# Designing a minibinder for an anti-sigma factor antagonist

The target is an anti-sigma factor antagonist from a Pseudonocardiales bacterium: MVAEGAPGLPIHPGSSAEPLNYVDNGLLSVDVHQMAQGVLAIYIAGELDMLTGPPLQDRLEELLATRPGRVIIDLSGVSFMGSTGLSVLICARQNAIATGTTLQLSGTSGRAVTVPLEVTGLNQLFEILPTPPTIGCEHR

The starting design is an 88-residue minibinder: SKEIFKKILENLLFDLKPLLEIVKKVKVEVSVKNLETAIRILEEILESGKTDPEDILEAFDKAAKNSGLYSLPEFFKALFESYKKKYS

In silico complex, binder last:
Amino acid sequence: MVAEGAPGLPIHPGSSAEPLNYVDNGLLSVDVHQMAQGVLAIYIAGELDMLTGPPLQDRLEELLATRPGRVIIDLSGVSFMGSTGLSVLICARQNAIATGTTLQLSGTSGRAVTVPLEVTGLNQLFEILPTPPTIGCEHR
Amino acid sequence: SKEIFKKILENLLFDLKPLLEIVKKVKVEVSVKNLETAIRILEEILESGKTDPEDILEAFDKAAKNSGLYSLPEFFKALFESYKKKYS
């Protein structure tokens, strides 16, 4: 067993993403879904702040260490994004560059996400998809 | 208590300064300028001794707009209210 996940093994093919229930006062949820081989969708809901940011950053680093081809981070469920949340997204981008992963954002139209990205100018760092990826009963 | 709002300002500075360092490493010049300006404004408000949340928000709004950062007050207000909720 390796710390970066199982080298040479896919993330459990065909299974629904196991909910990543970071116990952090229940303020943030992270739902990881494999859309296709090498394509992860990561759905984030709740508040991205100094309490929830560090465990999210750790989880994103763990997922990126498996060297997926593409990761989509969906922010449509985010109700608050502070400076720590922005730091987490920047670090995820830098880690994705290092792993050769295409990193994309979706669900950025809410004010809680739009305003921090625009006021800092950091929206220029990210490829933003116009529609969120689908999850749930949809196979593949 | 009005002293809680001084602590909220200190926590906002504590959070923004590491973000500034990260943004410097990725070399987004507009982000560096905007964050440095926001930090300077917060430091000036903290030094002023203001403790009334309405005065703090008004002072930030005025200083940010005078610096040409018209969206920064909305971001600051959201941060301020989030921290206020955590201390209430």
């Amino acid at each position: 067993m390796v710390a970066e996940g199982a080298p040479g093994l896919p993330i459990h093919p065909g299974s629904s993403a196991e909910p990543l229930n970071y116990v952090d006062n229940g303020l943030l949820s992270v739902d990881v879904h494999q859309m296709a081989q090498g394509v992860l969708a990561i759905y984030i809901a709740g508040e991205l702040d100094m309490l929830t940011g560090p465990p999210l950053q750790d989880r994103l680093e763990e997922l990126l260490a498996t060297r997926p081809g593409r990761v989509i981070i969906d922010l449509s469920g985010v109700s608050f994004m502070g400076s720590t949340g922005l730091s987490v997204l920047i670090c995820a981008r830098q880690n994705a560059i290092a792993t050769g992963t295409t990193l994309q954002l979706s669900g950025t139209s809410g004010r809680a996400v739009t305003v921090p990205l625009e006021v800092t100018g950091l929206n220029q760092l990210f490829e933003i998809l116009p529609t969120p990826p689908t999850i749930g009963c949809e196979h593949r | 208590s009005k002293e809680i709002f001084k602590k909220i300002l200190e926590n906002l500075l504590f959070d923004l300064k590491p973000l500034l360092e990260i943004v410097k490493k990725v070399k987004v010049e507009v982000s560096v300028k905007n964050l440095e300006t926001a930090i300077r404004i917060l430091e000036e408000i903290l030094e002023s001794g203001k403790t009334d949340p309405e005065d703090i928000l008004e002072a930030f709004d005025k200083a940010a707009k005078n610096s040409g950062l018209y969206s920064l007050p909305e971001f600051f207000k959201a941060l301020f209210e989030s921290y206020k909720k955590k201390y209430s």

The site spans two helical stretches of the target, around S83–Q94 and R111–L125, and nearby loops carrying E47 and F80. The binder meets it with helices 1, 2 and 4.

Every structure and outcome here comes from computation, not from an assay. Each variant is built on the working design, the best so far, and compared with it. Replacements are always in the binder, and target residues are labelled as such.

## 1. E74R

Problem: What happens when a charge on helix 4 is reversed?

Solution: E74R is predicted to bind worse. Binder E74 forms a salt bridge with target R111 and rests against target V115. Arginine loses the bridge and only grazes the valine. Placing one positive charge near another probably adds to the cost.

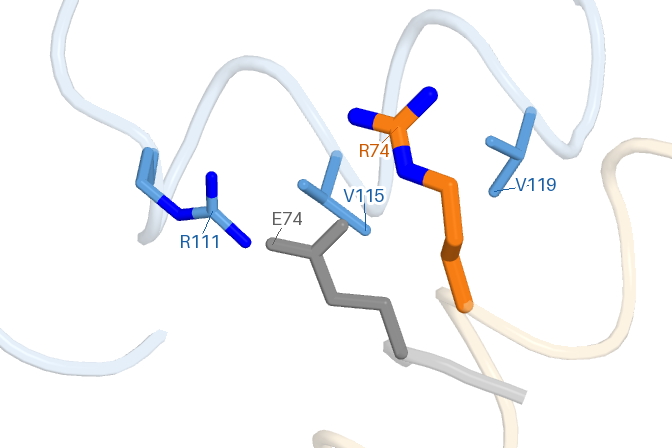
E74R near target R111, V115 and V119, with the old side chain gray, the new one orange and target residues blue. Only one of the repeated predictions is pictured each time, with dashes for its possible hydrogen bonds; the text goes by what most predictions agree on, which may be fewer bonds.

## 2. D15S, L35S and K85I

Problem: How do replacements on three different helices combine?

Solution: With D15S, L35S and K85I, predicted binding is greatly reduced. Originally, binder D15 makes a backbone hydrogen bond to target S83, L35 brushes target T120, and K85 pairs with target E47. Isoleucine cannot form that salt bridge, but the variant has no reliable bound structure, so the cause stays open.

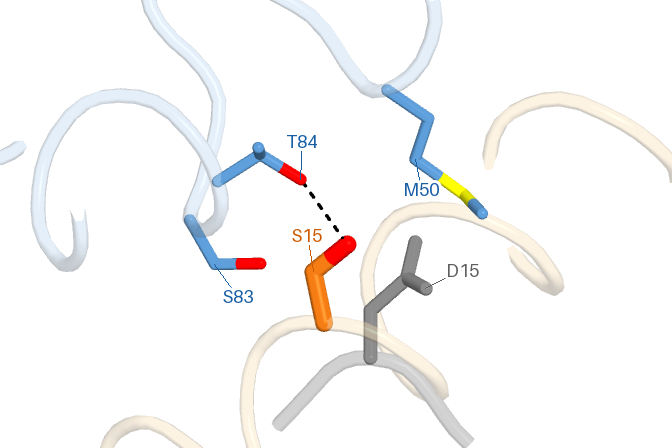
D15S with target M50, S83 and T84.

## 3. L16H

Problem: Does histidine suit position 16 of helix 1?

Solution: L16H is computed to be unfavorable. Leucine hardly reaches target S83, whereas histidine packs against it and adds a hydrogen bond. These contacts do not explain the result, a reminder that an extra hydrogen bond need not improve a design.

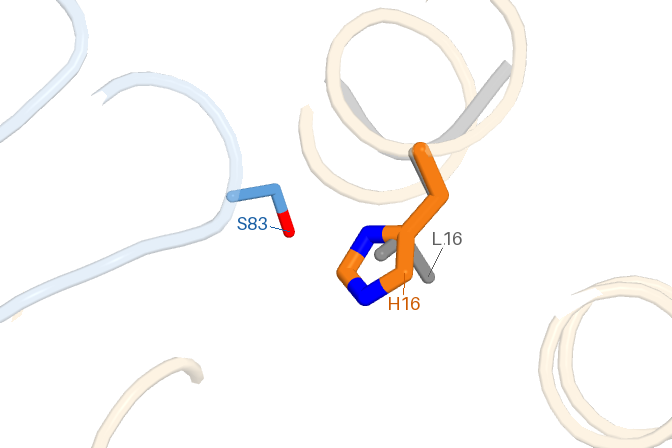
L16H beside target S83.

## 4. D15S, L35I and E74I

Problem: What do a serine and two isoleucines do at these positions?

Solution: The D15S, L35I and E74I variant is expected to be a weaker binder. Binder S15 still hydrogen-bonds to target S83, while I35 loses touch with the target. I74 keeps the packing against target V115 but cannot pair with target R111, and binder K86 gains a salt bridge to target E47. The lost R111 bridge is a plausible cause, echoing variant 1, though it is not isolated here.

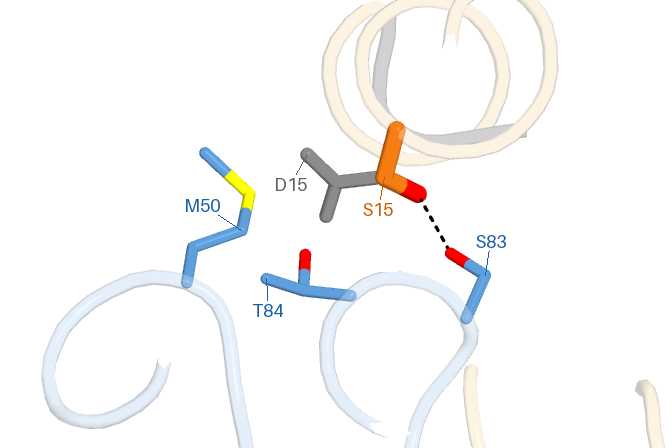
D15S shown alongside target M50, S83 and T84.

## 5. L79M

Problem: How does methionine compare with leucine in helix 4?

Solution: L79M is predicted to bind better. Both side chains lie against target F80 and G82, so the new contacts are nearby: binder A78 now meets target F80, and binder K86 packs against target D49 and forms a salt bridge with target E47. Flexible, unbranched methionine may let the helix settle more closely. L79M joins the working design.

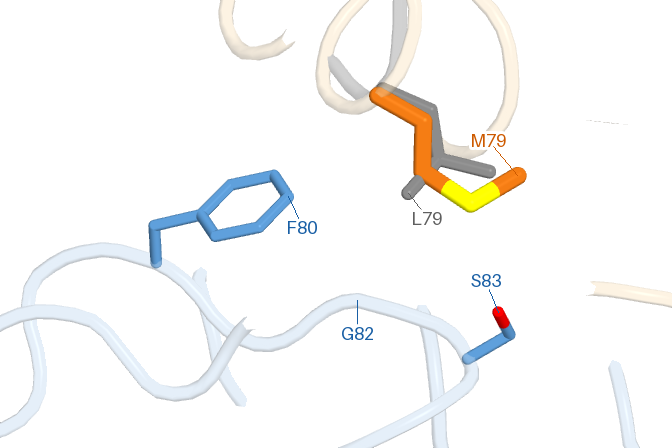
L79M with target F80, G82 and S83.

## 6. V30M, S71E and S82R

Problem: What follows from adding a methionine and two charges?

Solution: V30M, S71E and S82R leave predicted binding about the same. Binder E71 forms a salt bridge with target R111, R82 forms one with target E47, and M30 skims target T120. Meanwhile, binder M79 loses its packing against target F80, which may offset the new charge pairs. The working design stays as it is.

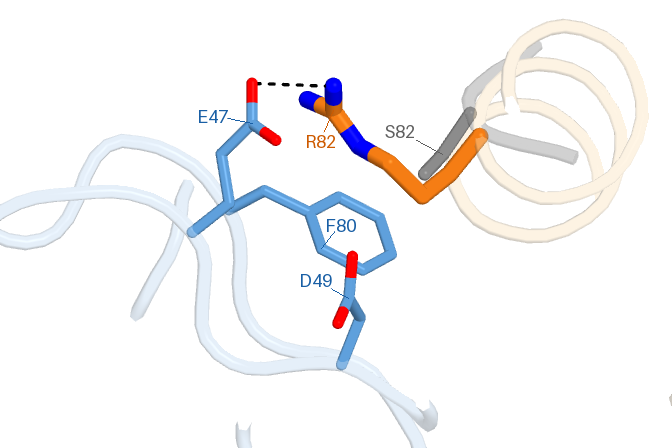
S82R near target E47, D49 and F80.

## 7. F75L

Problem: What changes when leucine replaces an aromatic ring?

Solution: F75L is expected to be a much weaker binder. Binder F75 spans target G82, P116 and V119, while leucine reaches only P116. Other contacts go too, including binder M79 with target G82 and binder V26 with target I90. The broad ring appears to fill a space that leucine, although also hydrophobic, cannot.

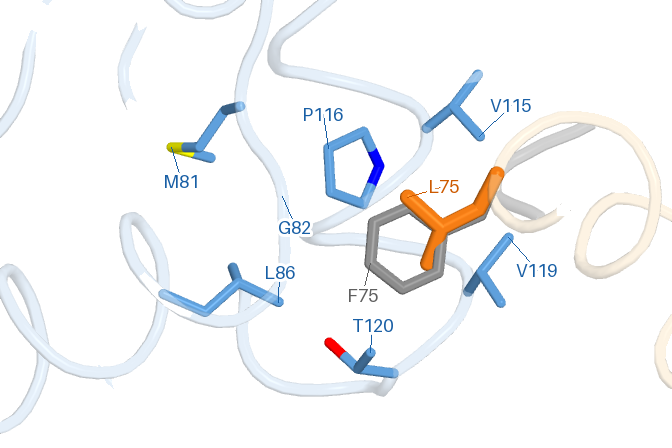
F75L among target residues including G82, L86, P116 and V119.

## 8. D61E

Problem: Does the length of an acidic side chain matter on helix 3?

Solution: For D61E, predicted binding is essentially unchanged. Neither residue makes lasting contact with the target and the charge is the same, so there is little reason for a difference. The replacement is not kept.

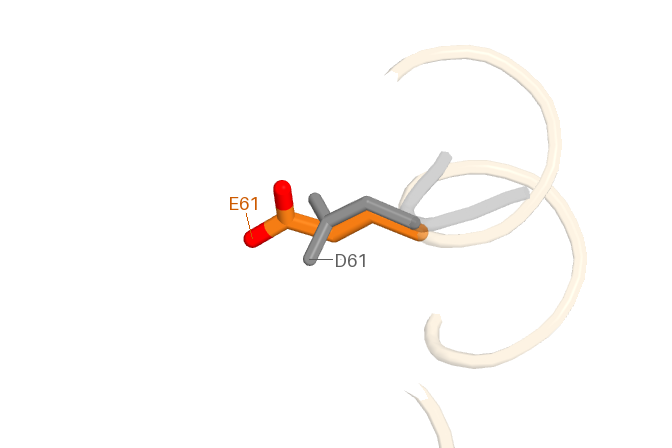
D61E, with no target residue close enough to draw.

## 9. A78V

Problem: How does valine fare at position 78?

Solution: A78V is predicted to bind worse. Alanine sits against target F80, but the larger valine holds no consistent target contact. Binder Y83 and K86 also lose their packing on target M50, D49 and L51, despite new contacts at target V115 and T120. Branched valine may fit poorly here, and it is generally less comfortable in a helix.

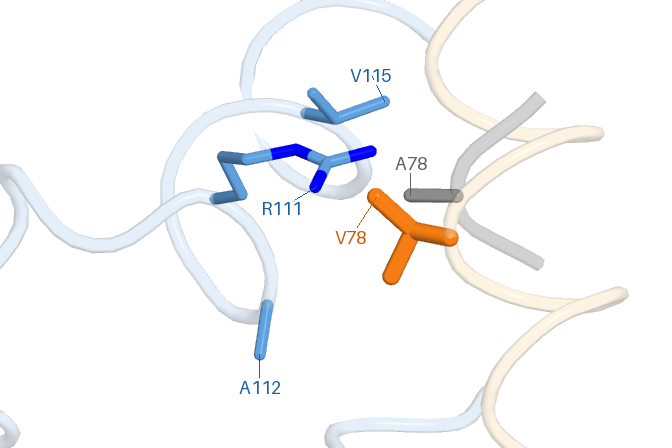
A78V near target R111, A112 and V115, with the old binder laid onto the new pose.

## 10. V28E, S31P and P73A

Problem: What happens when a loop gains a charge, one helix gains a proline and another loses one?

Solution: Together, V28E, S31P and P73A are computed to be favorable. Binder E28 still packs against target L125. P31 gives up serine's hydrogen bond to the target T120 backbone and lies against target G121 and L122. Position 73 stays out of contact.

Binder N34 and L35 now both pack against target T120, although contacts with target G82 and one with I90 are lost. Proline can suit the first turn of a helix and may seat helix 2 more snugly, but no single replacement can be credited. All three enter the working design.

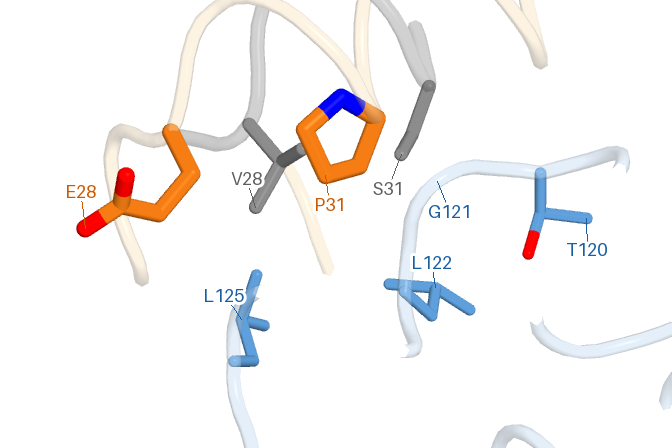
S31P and V28E with target T120, G121, L122 and L125.

## 11. P31L, E74W and Y83L

Problem: How does the interface respond to two leucines and a tryptophan?

Solution: P31L, E74W and Y83L are predicted to bind far worse. In the working design, these positions contact target G121 and L122, R111 and V115, and M50, respectively. No dependable complex emerges for the variant. Tryptophan cannot keep the salt bridge to target R111, but any of the three could be responsible.

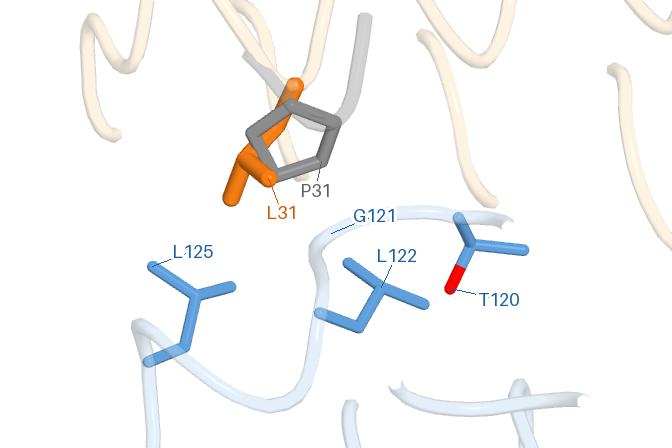
P31L near target T120, G121, L122 and L125.

## 12. Y83M

Problem: What does methionine do in place of tyrosine late in helix 4?

Solution: Predicted binding hardly changes with Y83M. Binder Y83 touches target M50, and methionine lets that contact go, suggesting that it contributes little. The working design keeps its tyrosine.

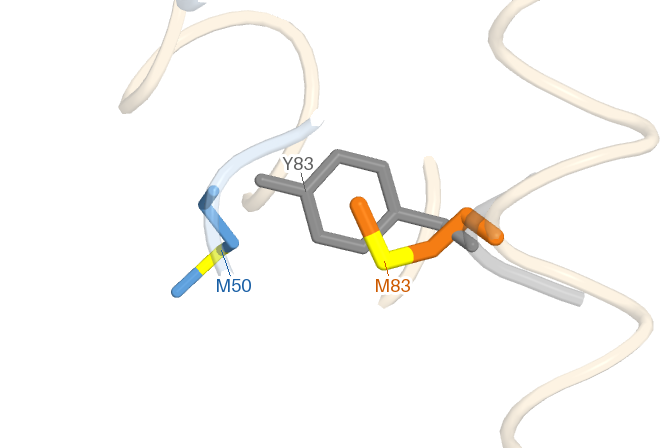
Y83M beside target M50.

## 13. V30M, A38K and S71E

Problem: How do two replacements from variant 6 behave alongside a new lysine?

Solution: The combination of V30M, A38K and S71E is computed to be strongly unfavorable. Binder V30 and S71 had packed against target Q124 and V115; their replacements make no stable contact, and K38 only brushes target V119. The binder shifts, and its N34 loses the hydrogen bond to the target V119 backbone. Lysine is a suspect, but the working design has also changed since variant 6.

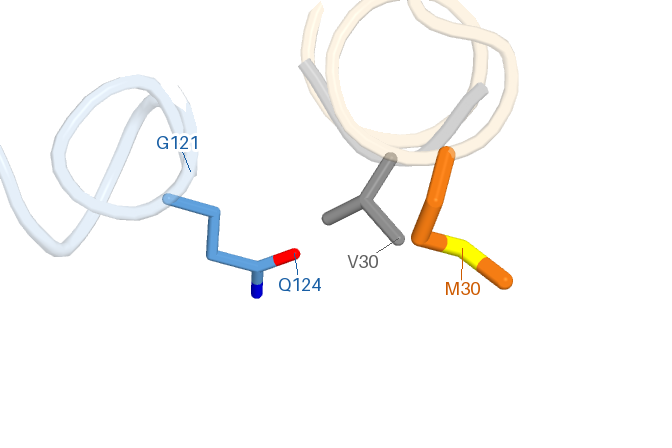
V30M near target G121 and Q124.

## 14. V23I, N34Y and A78N

Problem: What is the effect of three larger side chains?

Solution: V23I, N34Y and A78N give what is expected to be a far weaker binder. Binder I23 extends its reach from target L122 to I90 and T120. However, Y34 packs against target V119 without asparagine's hydrogen bond to its backbone, and N78 scarcely meets target F80. Binder D15 also loses its bond to target S83. Several of these losses could contribute.

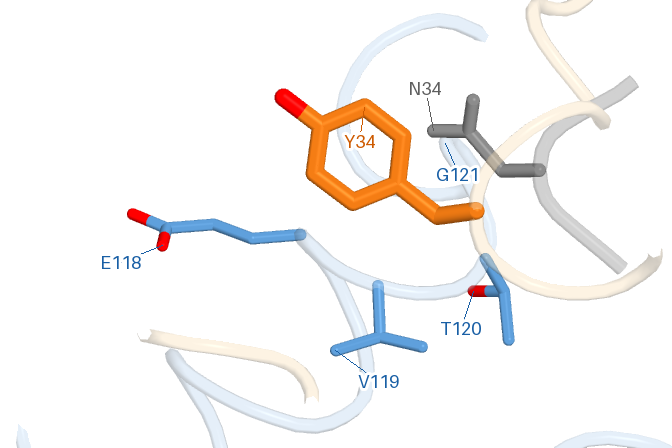
N34Y with target E118, V119, T120 and G121.

## 15. L35N, L72F and K86R

Problem: How do an amide, a ring and an arginine work together?

Solution: With L35N, L72F and K86R, predicted binding is reduced. Binder R86 gains salt bridges to target E47 and D49, and F72 stays against target V119, but N35 leaves target T120. The binder moves, pulling its L19 off target L86 and S87 and its V23 off target L122. The new charge pairs apparently do not make up for the disturbed packing.

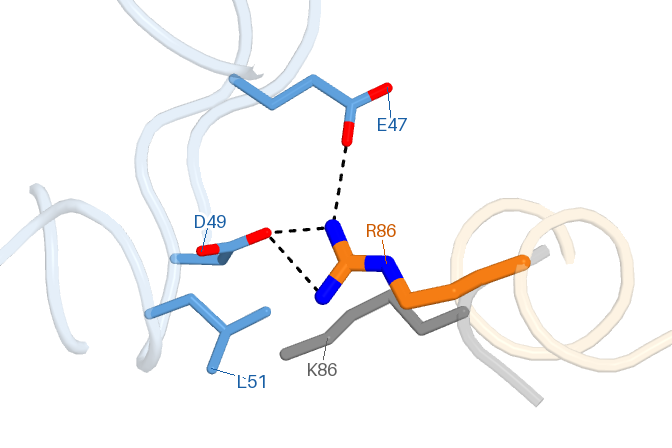
K86R near target E47, D49 and L51, with the old binder laid onto the new pose.

## 16. A78V

Problem: How does valine at position 78 behave in the current working design?

Solution: Here A78V is predicted to bind much worse. The contact with target F80 disappears again, and binder L72 comes away from target V119, although binder E74 gains packing against target R111. Two similar outcomes in different backgrounds suggest that small alanine fits this spot better.

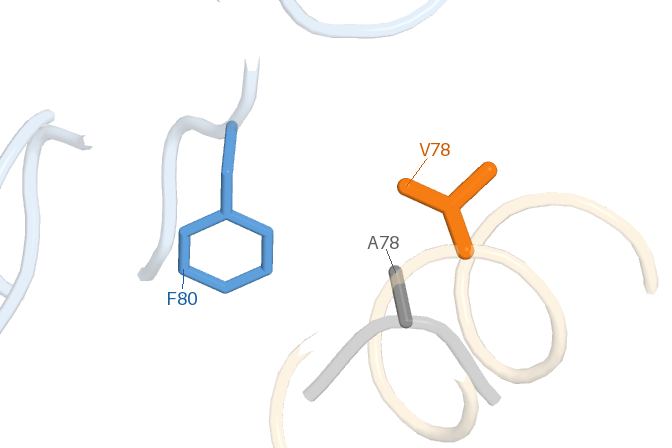
A78V beside target F80.

## What this target wants

The best design is variant 10, carrying V28E, S31P, P73A and L79M. It is predicted to bind far better than the start, with a confidently modelled interface.

Its sequence is: SKEIFKKILENLLFDLKPLLEIVKKVKEEVPVKNLETAIRILEEILESGKTDPEDILEAFDKAAKNSGLYSLAEFFKAMFESYKKKYS

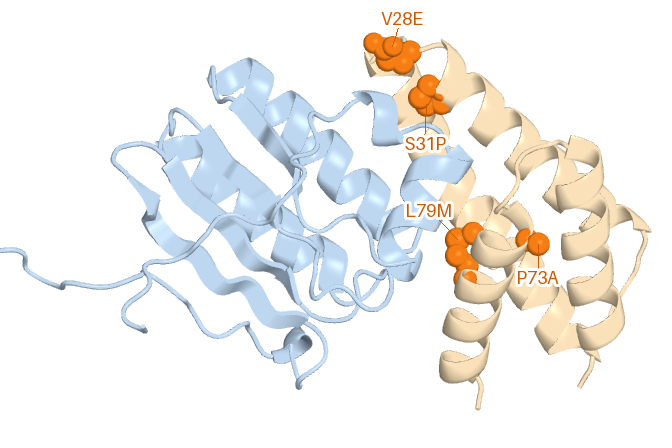
The final complex, with the target pale blue, the binder pale orange and side chains that differ from the start as orange spheres.

The clearest preferences are on binder helix 4. The predictions favor an aromatic F75 over target P116 and V119, an acidic E74 facing target R111, and a small A78 and flexible M79 against target F80.

On helix 2, they favor P31 at target G121 and L122, N34 bonding to the target V119 backbone, and hydrophobic L35 against target T120, although these positions change only in combinations. On helix 1, binder L19, I22 and V23 supply hydrophobic packing against target L86, I90 and L122.

The predictions argue against arginine at binder position 74, leucine at 75, valine at 78 and histidine at 16. Extra salt bridges near target E47 and D49 bring no consistent predicted gain, so preserving the close fit around target F80 and V119 looks like the better priority.